The starting design is a nanobody (VHH) of 122 residues, modelled against a mostly helical patch on a bacterial DUF6922 domain-containing protein.

Target sequence: MSAKLPLDLKRYFWDVDFKDLDLRTDAYFILKRIIDRGNTPALKWALSQYSADQIKELVLNSRDLSRKTANFWTKLFALDPKQVPCLVKPYSRIPFGVSPN

Starting nanobody: QVQLQESGGGLVQAGGSLRLSCAVSGSSIRFYILDWYRQAPGKQRELVASLIYEELPDYADSVKGRFTITRDNAKNTVYLQMNSLKPEDTAVYYCHAMSLLYTGPGGGPKYWGQGTQVTVSS

Structure prediction before any mutation:
């Protein structure tokens, strides 16, 4: 079977031709969209396709995650928030820290 | 070894309430997606509620508005509050945990509880 996304995920990829997405070559684009916007089944699917290391790399390099999503994964991976682009804004006074649970 | 132990099931009249608990040992629940599933006789096991991110739980349509999933990280426990119970909610309820730290093809470690029976009488 081809390396295609389940059709249920099409709703999250409005800005591209969904059938052209490739699980391997478009991995970071797909993963970024799903962890930021996906529902529970979509996220579980993504976690069954992509490694924690890929998520960590995404969090450390992306400028296109919501602060909520970036903060969650930063806390989970015990990353330094100063090294997470979505948690650092040069011209913004956004509180910077890890929420206790 | 991660272990999940459900409790709080029982017999309740329609319209009543129950609170299920799932105590987790061997690891912190913050590293897992936490779910409740249920299985009625003769039916496939179905997802009831899921808690991945702190602020947005996800629910099956059949329980939305009546059931609430929550967690207590200090007690390492996940809960399912079930209100306005109906006879069709009768099932064995299972706690389920899926690792957030070990992912990839085939998924990471998954753990099931033994289940707790919920019976709703008319």
């Amino acid at each position: 079977m081809s390396a295609k996304l389940p059709l249920d995920l099409k709703r999250y990829f409005w800005d591209v031709d969904f059938k052209d997405l490739d699980l391997r070559t478009d991995a970071y684009f797909i993963l970024k969209r799903i962890i930021d916007r996906g529902n529970t089944p979509a996220l579980k699917w993504a976690l069954s396709q992509y490694s924690a290391d890929q998520i960590k790399e995404l969090v450390l390099n992306s400028r296109d995650l919501s602060r909520k999503t970036a903060n969650f994964w930063t806390k989970l991976f015990a990353l330094d928030p100063k090294q997470v682009p979505c948690l650092v804004k040069p011209y913004s006074r956004i509180p910077f820290g890890v929420s206790p649970n | 070894q991660v272990q999940l132990q459900e409790s709080g099931g029982g017999l309740v009249q329609a319209g009543g309430s129950l609170r299920l608990s799932c105590a987790v040992s061997g690891s912190s629940i913050r590293f897992y997606i936490l779910d409740w599933y249920r299985q009625a006789p003769g039916k496939q096991r179905e997802l009831v509620a899921s808690l991945i991110y702190e602020e947005l739980p996800d629910y099956a349509d059949s329980v939305k508005g009546r059931f609430t999933i929550t967690r207590d990280n200090a007690k390492n426990t996940v809960y399912l509050q079930m209100n306005s119970l109906k006879p069709e909610d009768t099932a064995v309820y299972y706690c389920h945990a899926m690792s957030l730290l070990y992912t990839g093809p085939g998924g990471g470690p998954k753990y099931w509880g033994q289940g707790t029976q919920v019976t709703v009488s008319s």

Numbering runs sequentially along each chain, without an antibody scheme. In the binder's CDR1 loop, F31 rests on target L76, while I33 lies against target K44 and D35 forms a salt bridge with it. In CDR2, S50, I52 and D58 gather around target T40, Y53 reaches target L43, F72 and W73, and E55 pairs with target K68. In CDR3, L100 and L101 cover the target's hydrophobic F72, W73, L76 and F77, while T103, G104 and G106 hydrogen-bond to the target backbone between L47 and A52.

All structures and outcomes here are computed, with each effect judged at a predicted interface and nothing measured. Each step mutates the current lead, the best design so far, and mutations carry forward only if the variant replaces it.

Step 1. What does Y53S+L101I, in CDR2 and CDR3, do to the starting design?

Result: Predicted affinity increases, and the variant becomes the current lead. Serine 53 keeps contact with target F72 but gives up the tyrosine's packing against L43 and its hydrogen bonds to W73 and the I35 backbone. I101 covers target L76 and F77, as leucine did. Nearby, binder S50 trades target T40 for a hydrogen bond to K44, and binder I52 reaches F72, although D58 loses its bond to target T40 and L100 leaves F72. The smaller residue may let CDR2 settle better, but neither mutation is tested alone.

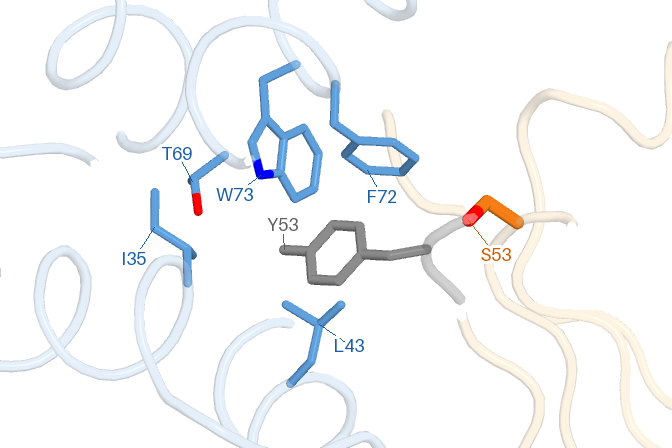
Y53S, with the old side chain in gray, the new one in orange, and target I35, L43, T69, F72 and W73 in blue. Only one of the repeated predictions is pictured each time, with dashes for its possible hydrogen bonds; the description keeps to bonds found in a majority of the models.

Step 2. How does L34M+I52L+G107N, one mutation in each CDR, fare?

Result: Predicted affinity is essentially unchanged, so the lead stays. Position 34 has no stable target contact with either side chain. L52 keeps target L43 and F72 but leaves T40. N107 only grazes target L47 and S48, where glycine made a backbone hydrogen bond to S48. The mutations could each be neutral, or their effects could cancel.

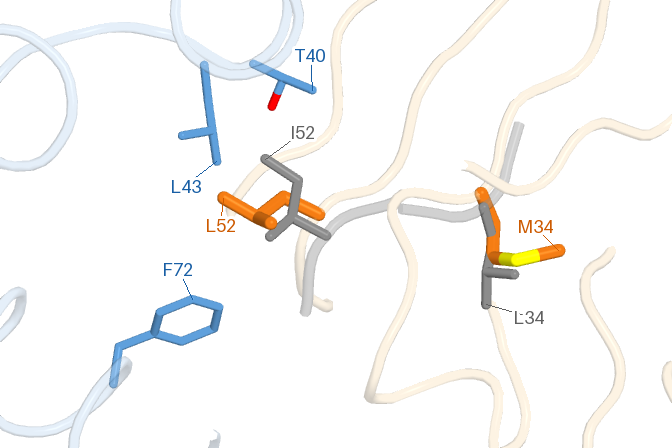
I52L and L34M, shown with target T40, L43 and F72.

Step 3. What happens with G107N alone, in CDR3?

Result: The variant is predicted to bind more weakly and is dropped. Packing against target S48 replaces the backbone hydrogen bond to it, and new contact between binder T103 and target A52 does not compensate. Glycine's flexibility may help this loop lie along the target backbone.

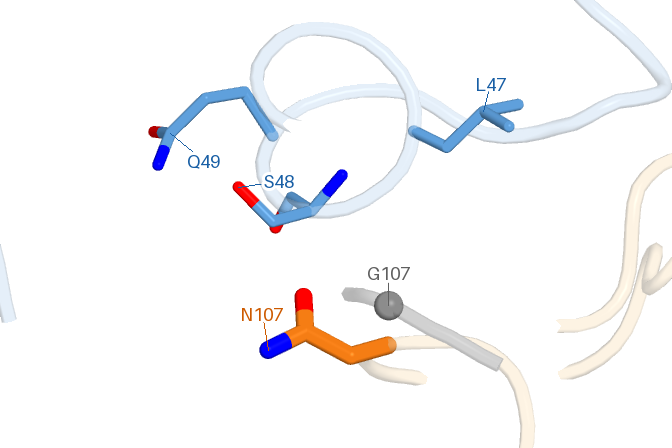
G107N beside target L47, S48 and Q49.

Step 4. What is the effect of L56N+M98I+G108S, spanning CDR2 and CDR3?

Result: This is a better predicted binder and takes over as the current lead. Where glycine only brushed target L47, S108 packs against it and hydrogen-bonds to its backbone. I98 keeps methionine's contact with target K44 but loses L47, and position 56 remains peripheral. Serine plausibly anchors CDR3, though its contribution cannot be separated from the other two.

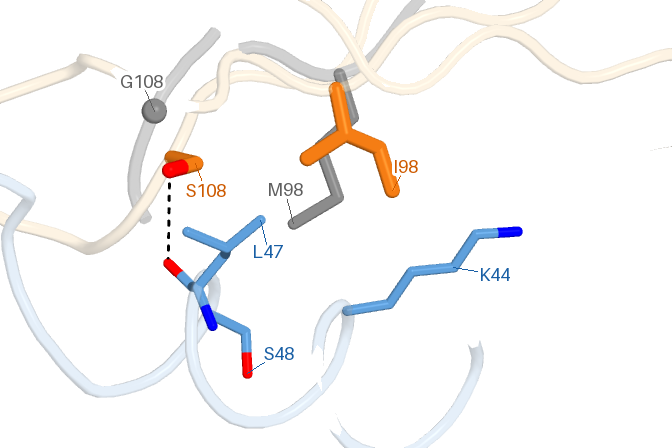
M98I and G108S with target K44, L47 and S48.

Step 5. With serine now at 108, how does the neighbouring G107N perform?

Result: It ranks lower than the lead. G107 was only lightly touching the target, and asparagine adds packing and a hydrogen bond at target S48. However, binder S108 loses its hydrogen bonds to the target's L47 backbone, suggesting that the new interaction displaces a more useful one.

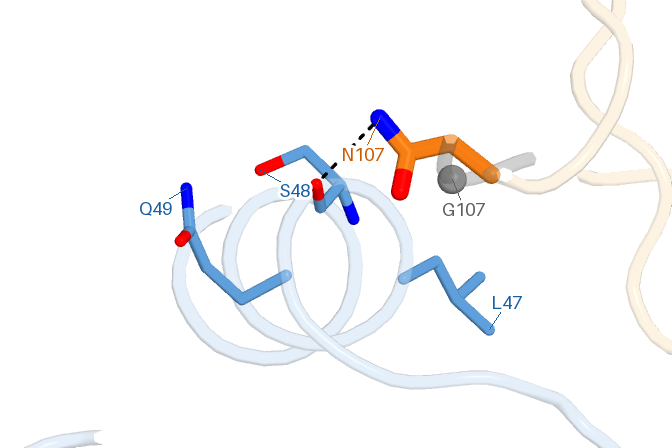
G107N with target L47, S48 and Q49.

Step 6. What follows from I33P+Y102R, in CDR1 and CDR3?

Result: Predicted affinity decreases sharply. In the lead, I33 sits against target L43, K44 and L47, and Y102 shares a backbone hydrogen bond with target A52. The variant cannot be placed reliably, so its contacts are unknown. Proline might distort the backbone and remove hydrophobic packing, but the arginine may also contribute.

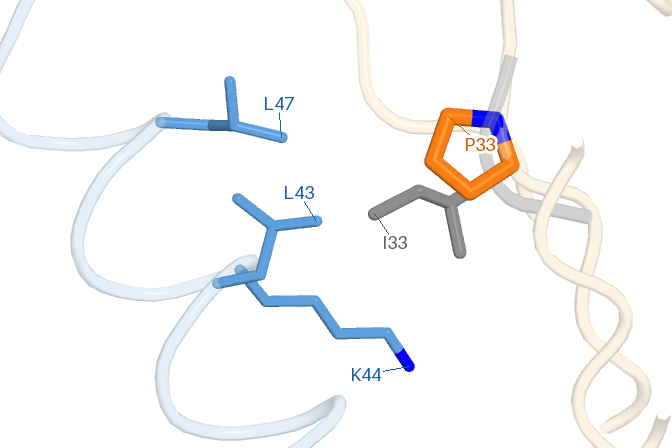
I33P laid onto the earlier design's pose, with target L43, K44 and L47.

Step 7. How does D35L+I98L, in CDR1 and CDR3, compare with the lead?

Result: It is a far poorer predicted binder. Both original residues engage target K44, D35 through a salt bridge and I98 through packing. No dependable arrangement emerges for the variant. Leucine cannot balance the lysine's positive charge, a likely cost, although the altered shape at 98 could matter too.

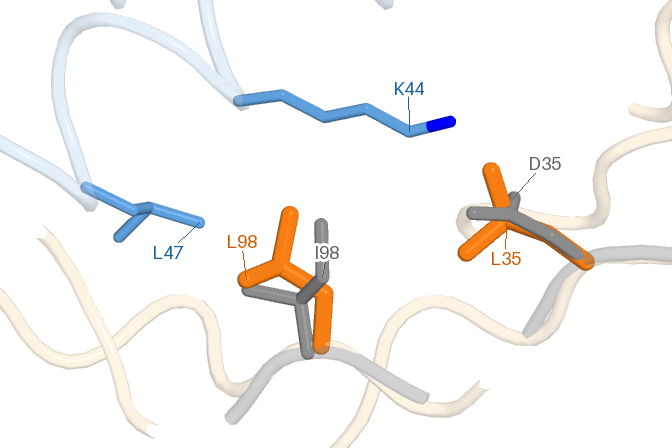
I98L and D35L overlaid on the earlier pose, with target K44 and L47.

Step 8. Where does I52L+T103H+G107N, in CDR2 and CDR3, rank?

Result: The combination ranks lower and is set aside. L52 exchanges target T40 for L43 while keeping F72. H103 hydrogen-bonds to target D53, replacing threonine's packing against A52 and D53. N107 again bonds to target S48 while binder S108 loses a hydrogen bond to L47. That echoes step 5, but the loss cannot be assigned to one mutation.

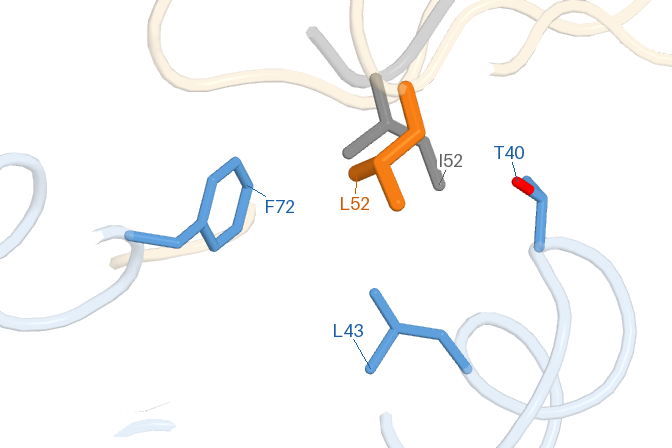
I52L among target T40, L43 and F72.

Step 9. What does S50H, in CDR2, do?

Result: It is predicted to diminish binding greatly. In the current lead, serine just skims target T40 and K44, whereas histidine presses against T40 and P41. Binder I52 loses target T40 and binder I98 loses K44, despite gains that include a hydrogen bond from binder Y37 to K44. The ring may be too bulky here, shifting its neighbours.

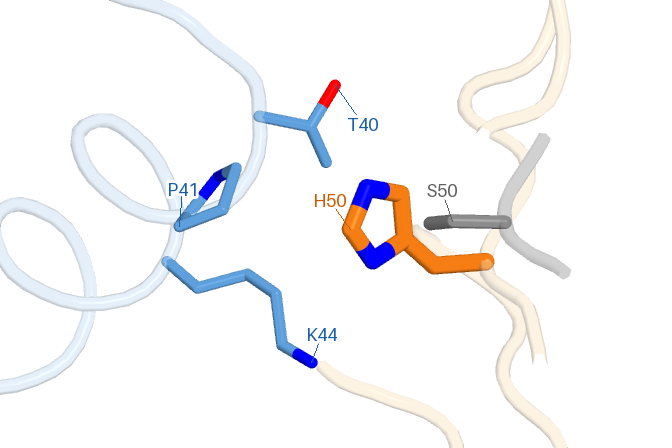
S50H with target T40, P41 and K44.

Step 10. What happens with I52L alone, in CDR2?

Result: The variant is predicted to bind more tightly and becomes the current lead. Isoleucine contacted target T40 and F72, while leucine contacts L43 and F72. The two side chains are the same size but branch differently, which seems to direct leucine toward a more hydrophobic partner. In step 8, the accompanying mutations apparently masked this benefit.

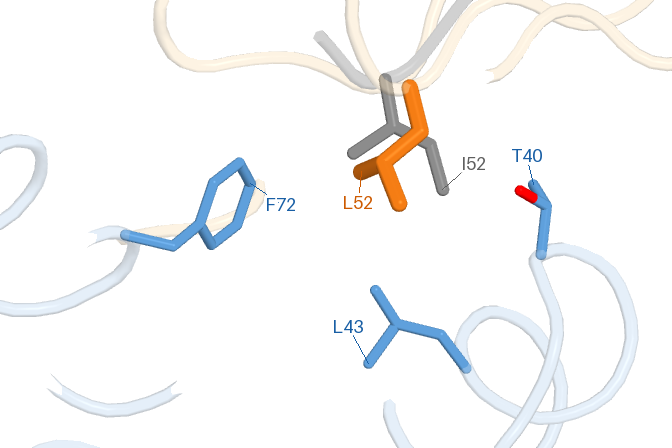
I52L beside target T40, L43 and F72.

Step 11. How does the lead respond to P57T+T103H+G107N, in CDR2 and CDR3?

Result: Predicted affinity decreases, and the lead stands. Neither residue at 57 engages the target consistently. H103 packs against and hydrogen-bonds to target D53, and N107 does likewise with S48, where their predecessors made only glancing contact. These added contacts do not explain the decline.

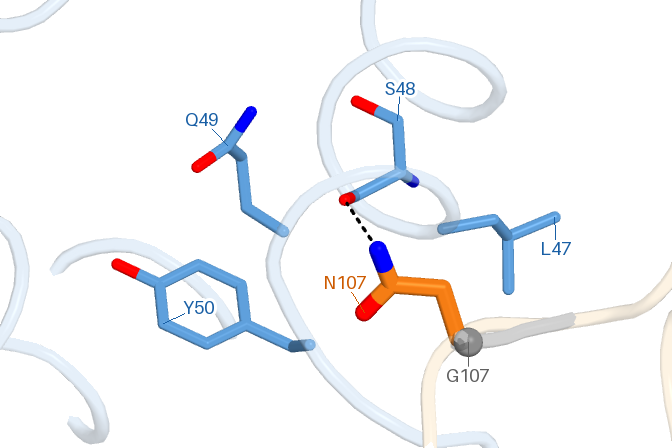
G107N with target L47, S48, Q49 and Y50.

Step 12. What is the effect of L100Y, in CDR3?

Result: The design ranks far lower. L100 nestles against target W73 and L76, and with tyrosine there the model finds no trustworthy binding position. A longer, rigid side chain with a polar tip probably fits this hydrophobic spot poorly.

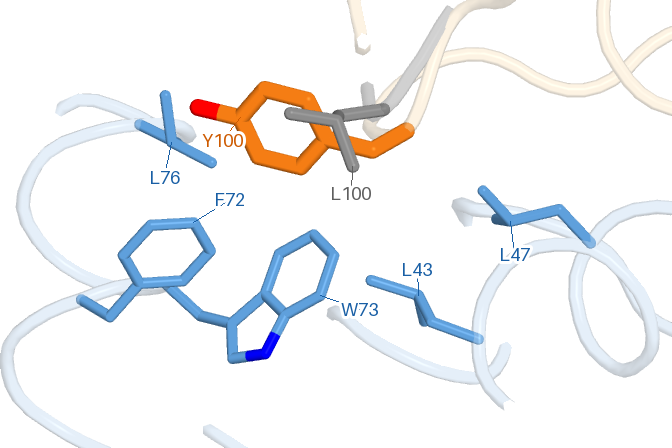
L100Y placed on the earlier pose, with target L43, L47, F72, W73 and L76.

Step 13. How does T103H, in CDR3, fare by itself?

Result: It gives a poorer predicted binder. Threonine lightly touches target S51, A52 and D53, while histidine rests on S51 without the D53 hydrogen bond seen earlier. The contacts offer no clear cause, but histidine may have contributed to the losses in steps 8 and 11.

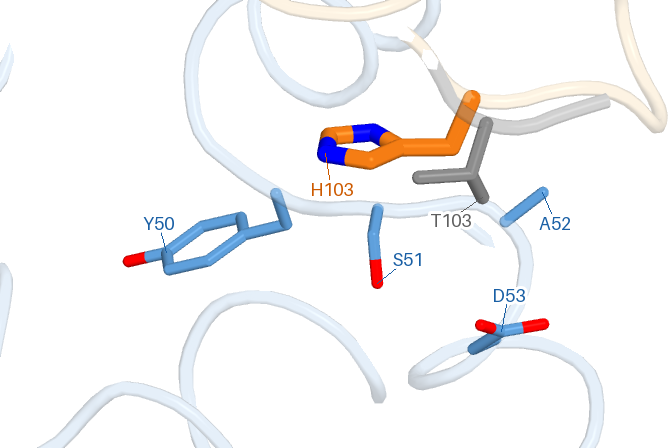
T103H near target Y50, S51, A52 and D53.

Step 14. What comes of D35V, in CDR1?

Result: The variant is predicted to bind much more weakly. Valine removes the negative charge that paired with target K44, and the complex can no longer be modelled with confidence. Because this mutation stands alone, it supports the inference from step 7 that the salt bridge helps hold the interface together.

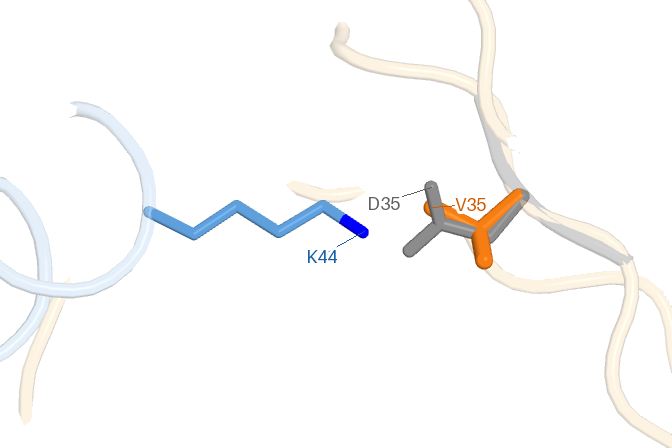
D35V superimposed on the earlier pose, with target K44.

Step 15. Where does S50N+S108A, in CDR2 and CDR3, rank?

Result: It ranks lower than the current lead. In that lead S50 hydrogen-bonds to target K44, whereas N50 lies against T40, and binder Y37 bonds to the lysine instead. A108 keeps the packing against target L47 and adds a backbone hydrogen bond. Position 50 thus looks the likelier source of the loss, though the pair leaves this open.

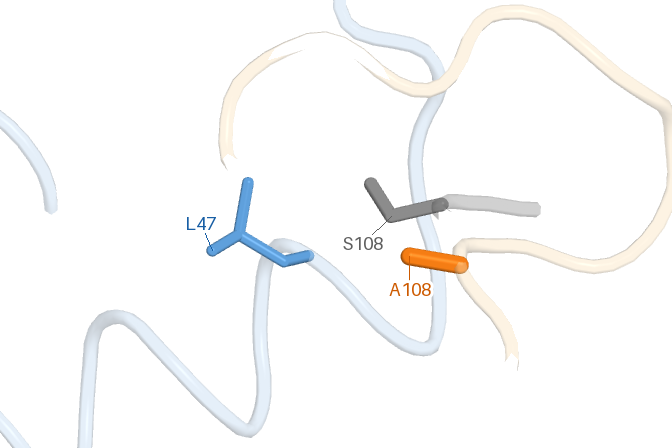
S108A beside target L47.

Step 16. What does S50L, in CDR2, do?

Result: Leucine is predicted to diminish binding. It meets target T40 and P41 but cannot make serine's hydrogen bond to K44. Binder Y37 again bonds to that lysine, I98 shifts from target K44 to L47, and T103 gains a bond to the target's D53 backbone. Histidine, asparagine and leucine differ chemically yet all exceed serine in size, which suggests that space is limited here.

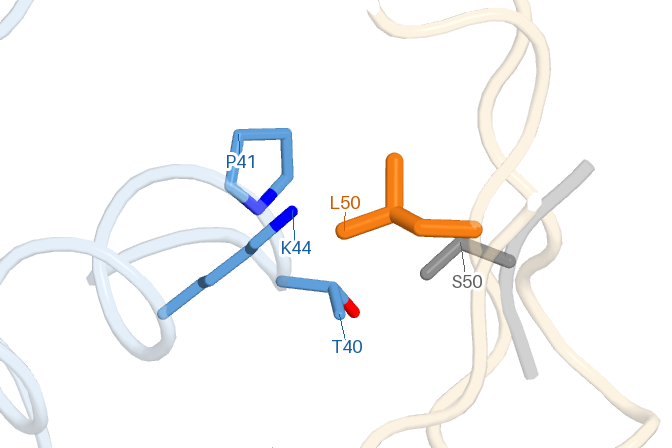
S50L with target T40, P41 and K44.

Step 17. How does I101M+S108M, both in CDR3, perform?

Result: Predicted affinity decreases steeply. In the lead, I101 covers target L76 and F77, and S108 sits against target L47. The variant's placement is too uncertain for contacts to be read. Long, flexible methionine may overfill either site, and the pair does not reveal which.

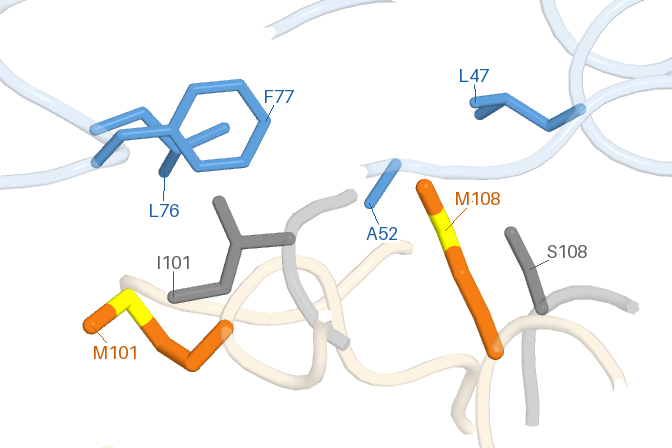
I101M and S108M laid onto the earlier pose, with target L47, A52, L76 and F77.

Step 18. What follows from F31H+D35S+D58S, in CDR1 and CDR2?

Result: This is a much poorer predicted binder, and it sits differently on the target. The packing of F31 against target L76 and the salt bridge from D35 to K44 both vanish. H31, S35 and S58 merely brush target K44, L76 and A52, respectively. Since D58 only grazed target P41, the CDR1 mutations are the more probable causes.

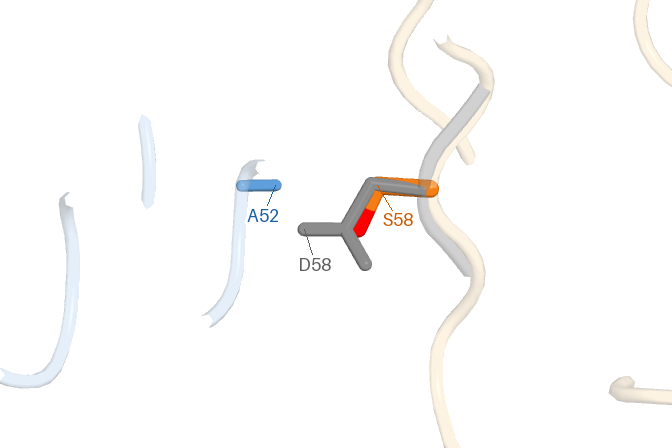
D58S with target A52, the old binder laid onto the new pose.

Step 19. What is the effect of F31M, in CDR1?

Result: The variant is predicted to bind far more weakly and is not kept. F31 lies against target L76, and the methionine version yields no reliable complex. Methionine is also hydrophobic, so the flat, rigid shape of the ring may be what matters.

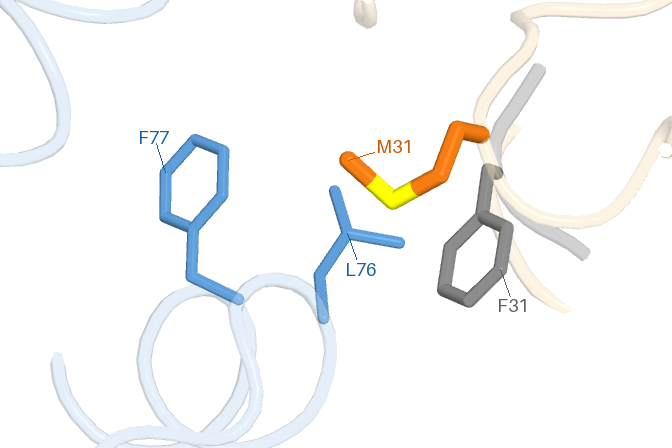
F31M overlaid on the earlier pose, with target L76 and F77.

The best design overall is the lead from step 10, which carries I52L+Y53S+L56N+M98I+L101I+G108S. It ranks far higher than the starting design, and its interface is predicted with confidence.

Final nanobody: QVQLQESGGGLVQAGGSLRLSCAVSGSSIRFYILDWYRQAPGKQRELVASLLSEENPDYADSVKGRFTITRDNAKNTVYLQMNSLKPEDTAVYYCHAISLIYTGPGGSPKYWGQGTQVTVSS

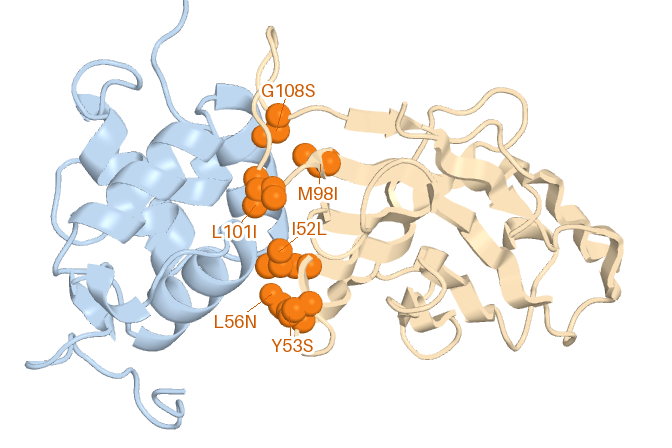
The whole final complex, with the target in pale blue, the binder in pale orange and the side chains that differ from the start as orange spheres.

Against this target, the predictions favor a binder that surrounds K44 and covers the adjoining hydrophobic surface with well-fitted side chains. Target K44 is served by a negatively charged aspartate at binder position 35, a small hydrogen-bonding serine at 50, and isoleucines at 33 and 98. The hydrophobic surface takes the aromatic F31 against target L76, L52 against target L43 and F72, L100 against target W73 and L76, and I101 against target L76 and F77. Binder S108 adds contact with target L47, although it, like S53, N56, I98 and I101, is favored only as part of a group of mutations.

The predictions argue against removing the charge at binder position 35, enlarging 50, or introducing methionine at 31, tyrosine at 100, histidine at 103 or asparagine at 107. I33P+Y102R and I101M+S108M are strongly disfavored as pairs. Extra contacts along the CDR3 edge do not reliably raise predicted affinity, so the safer course is to preserve the salt bridge and refine the shape of the hydrophobic side chains near it.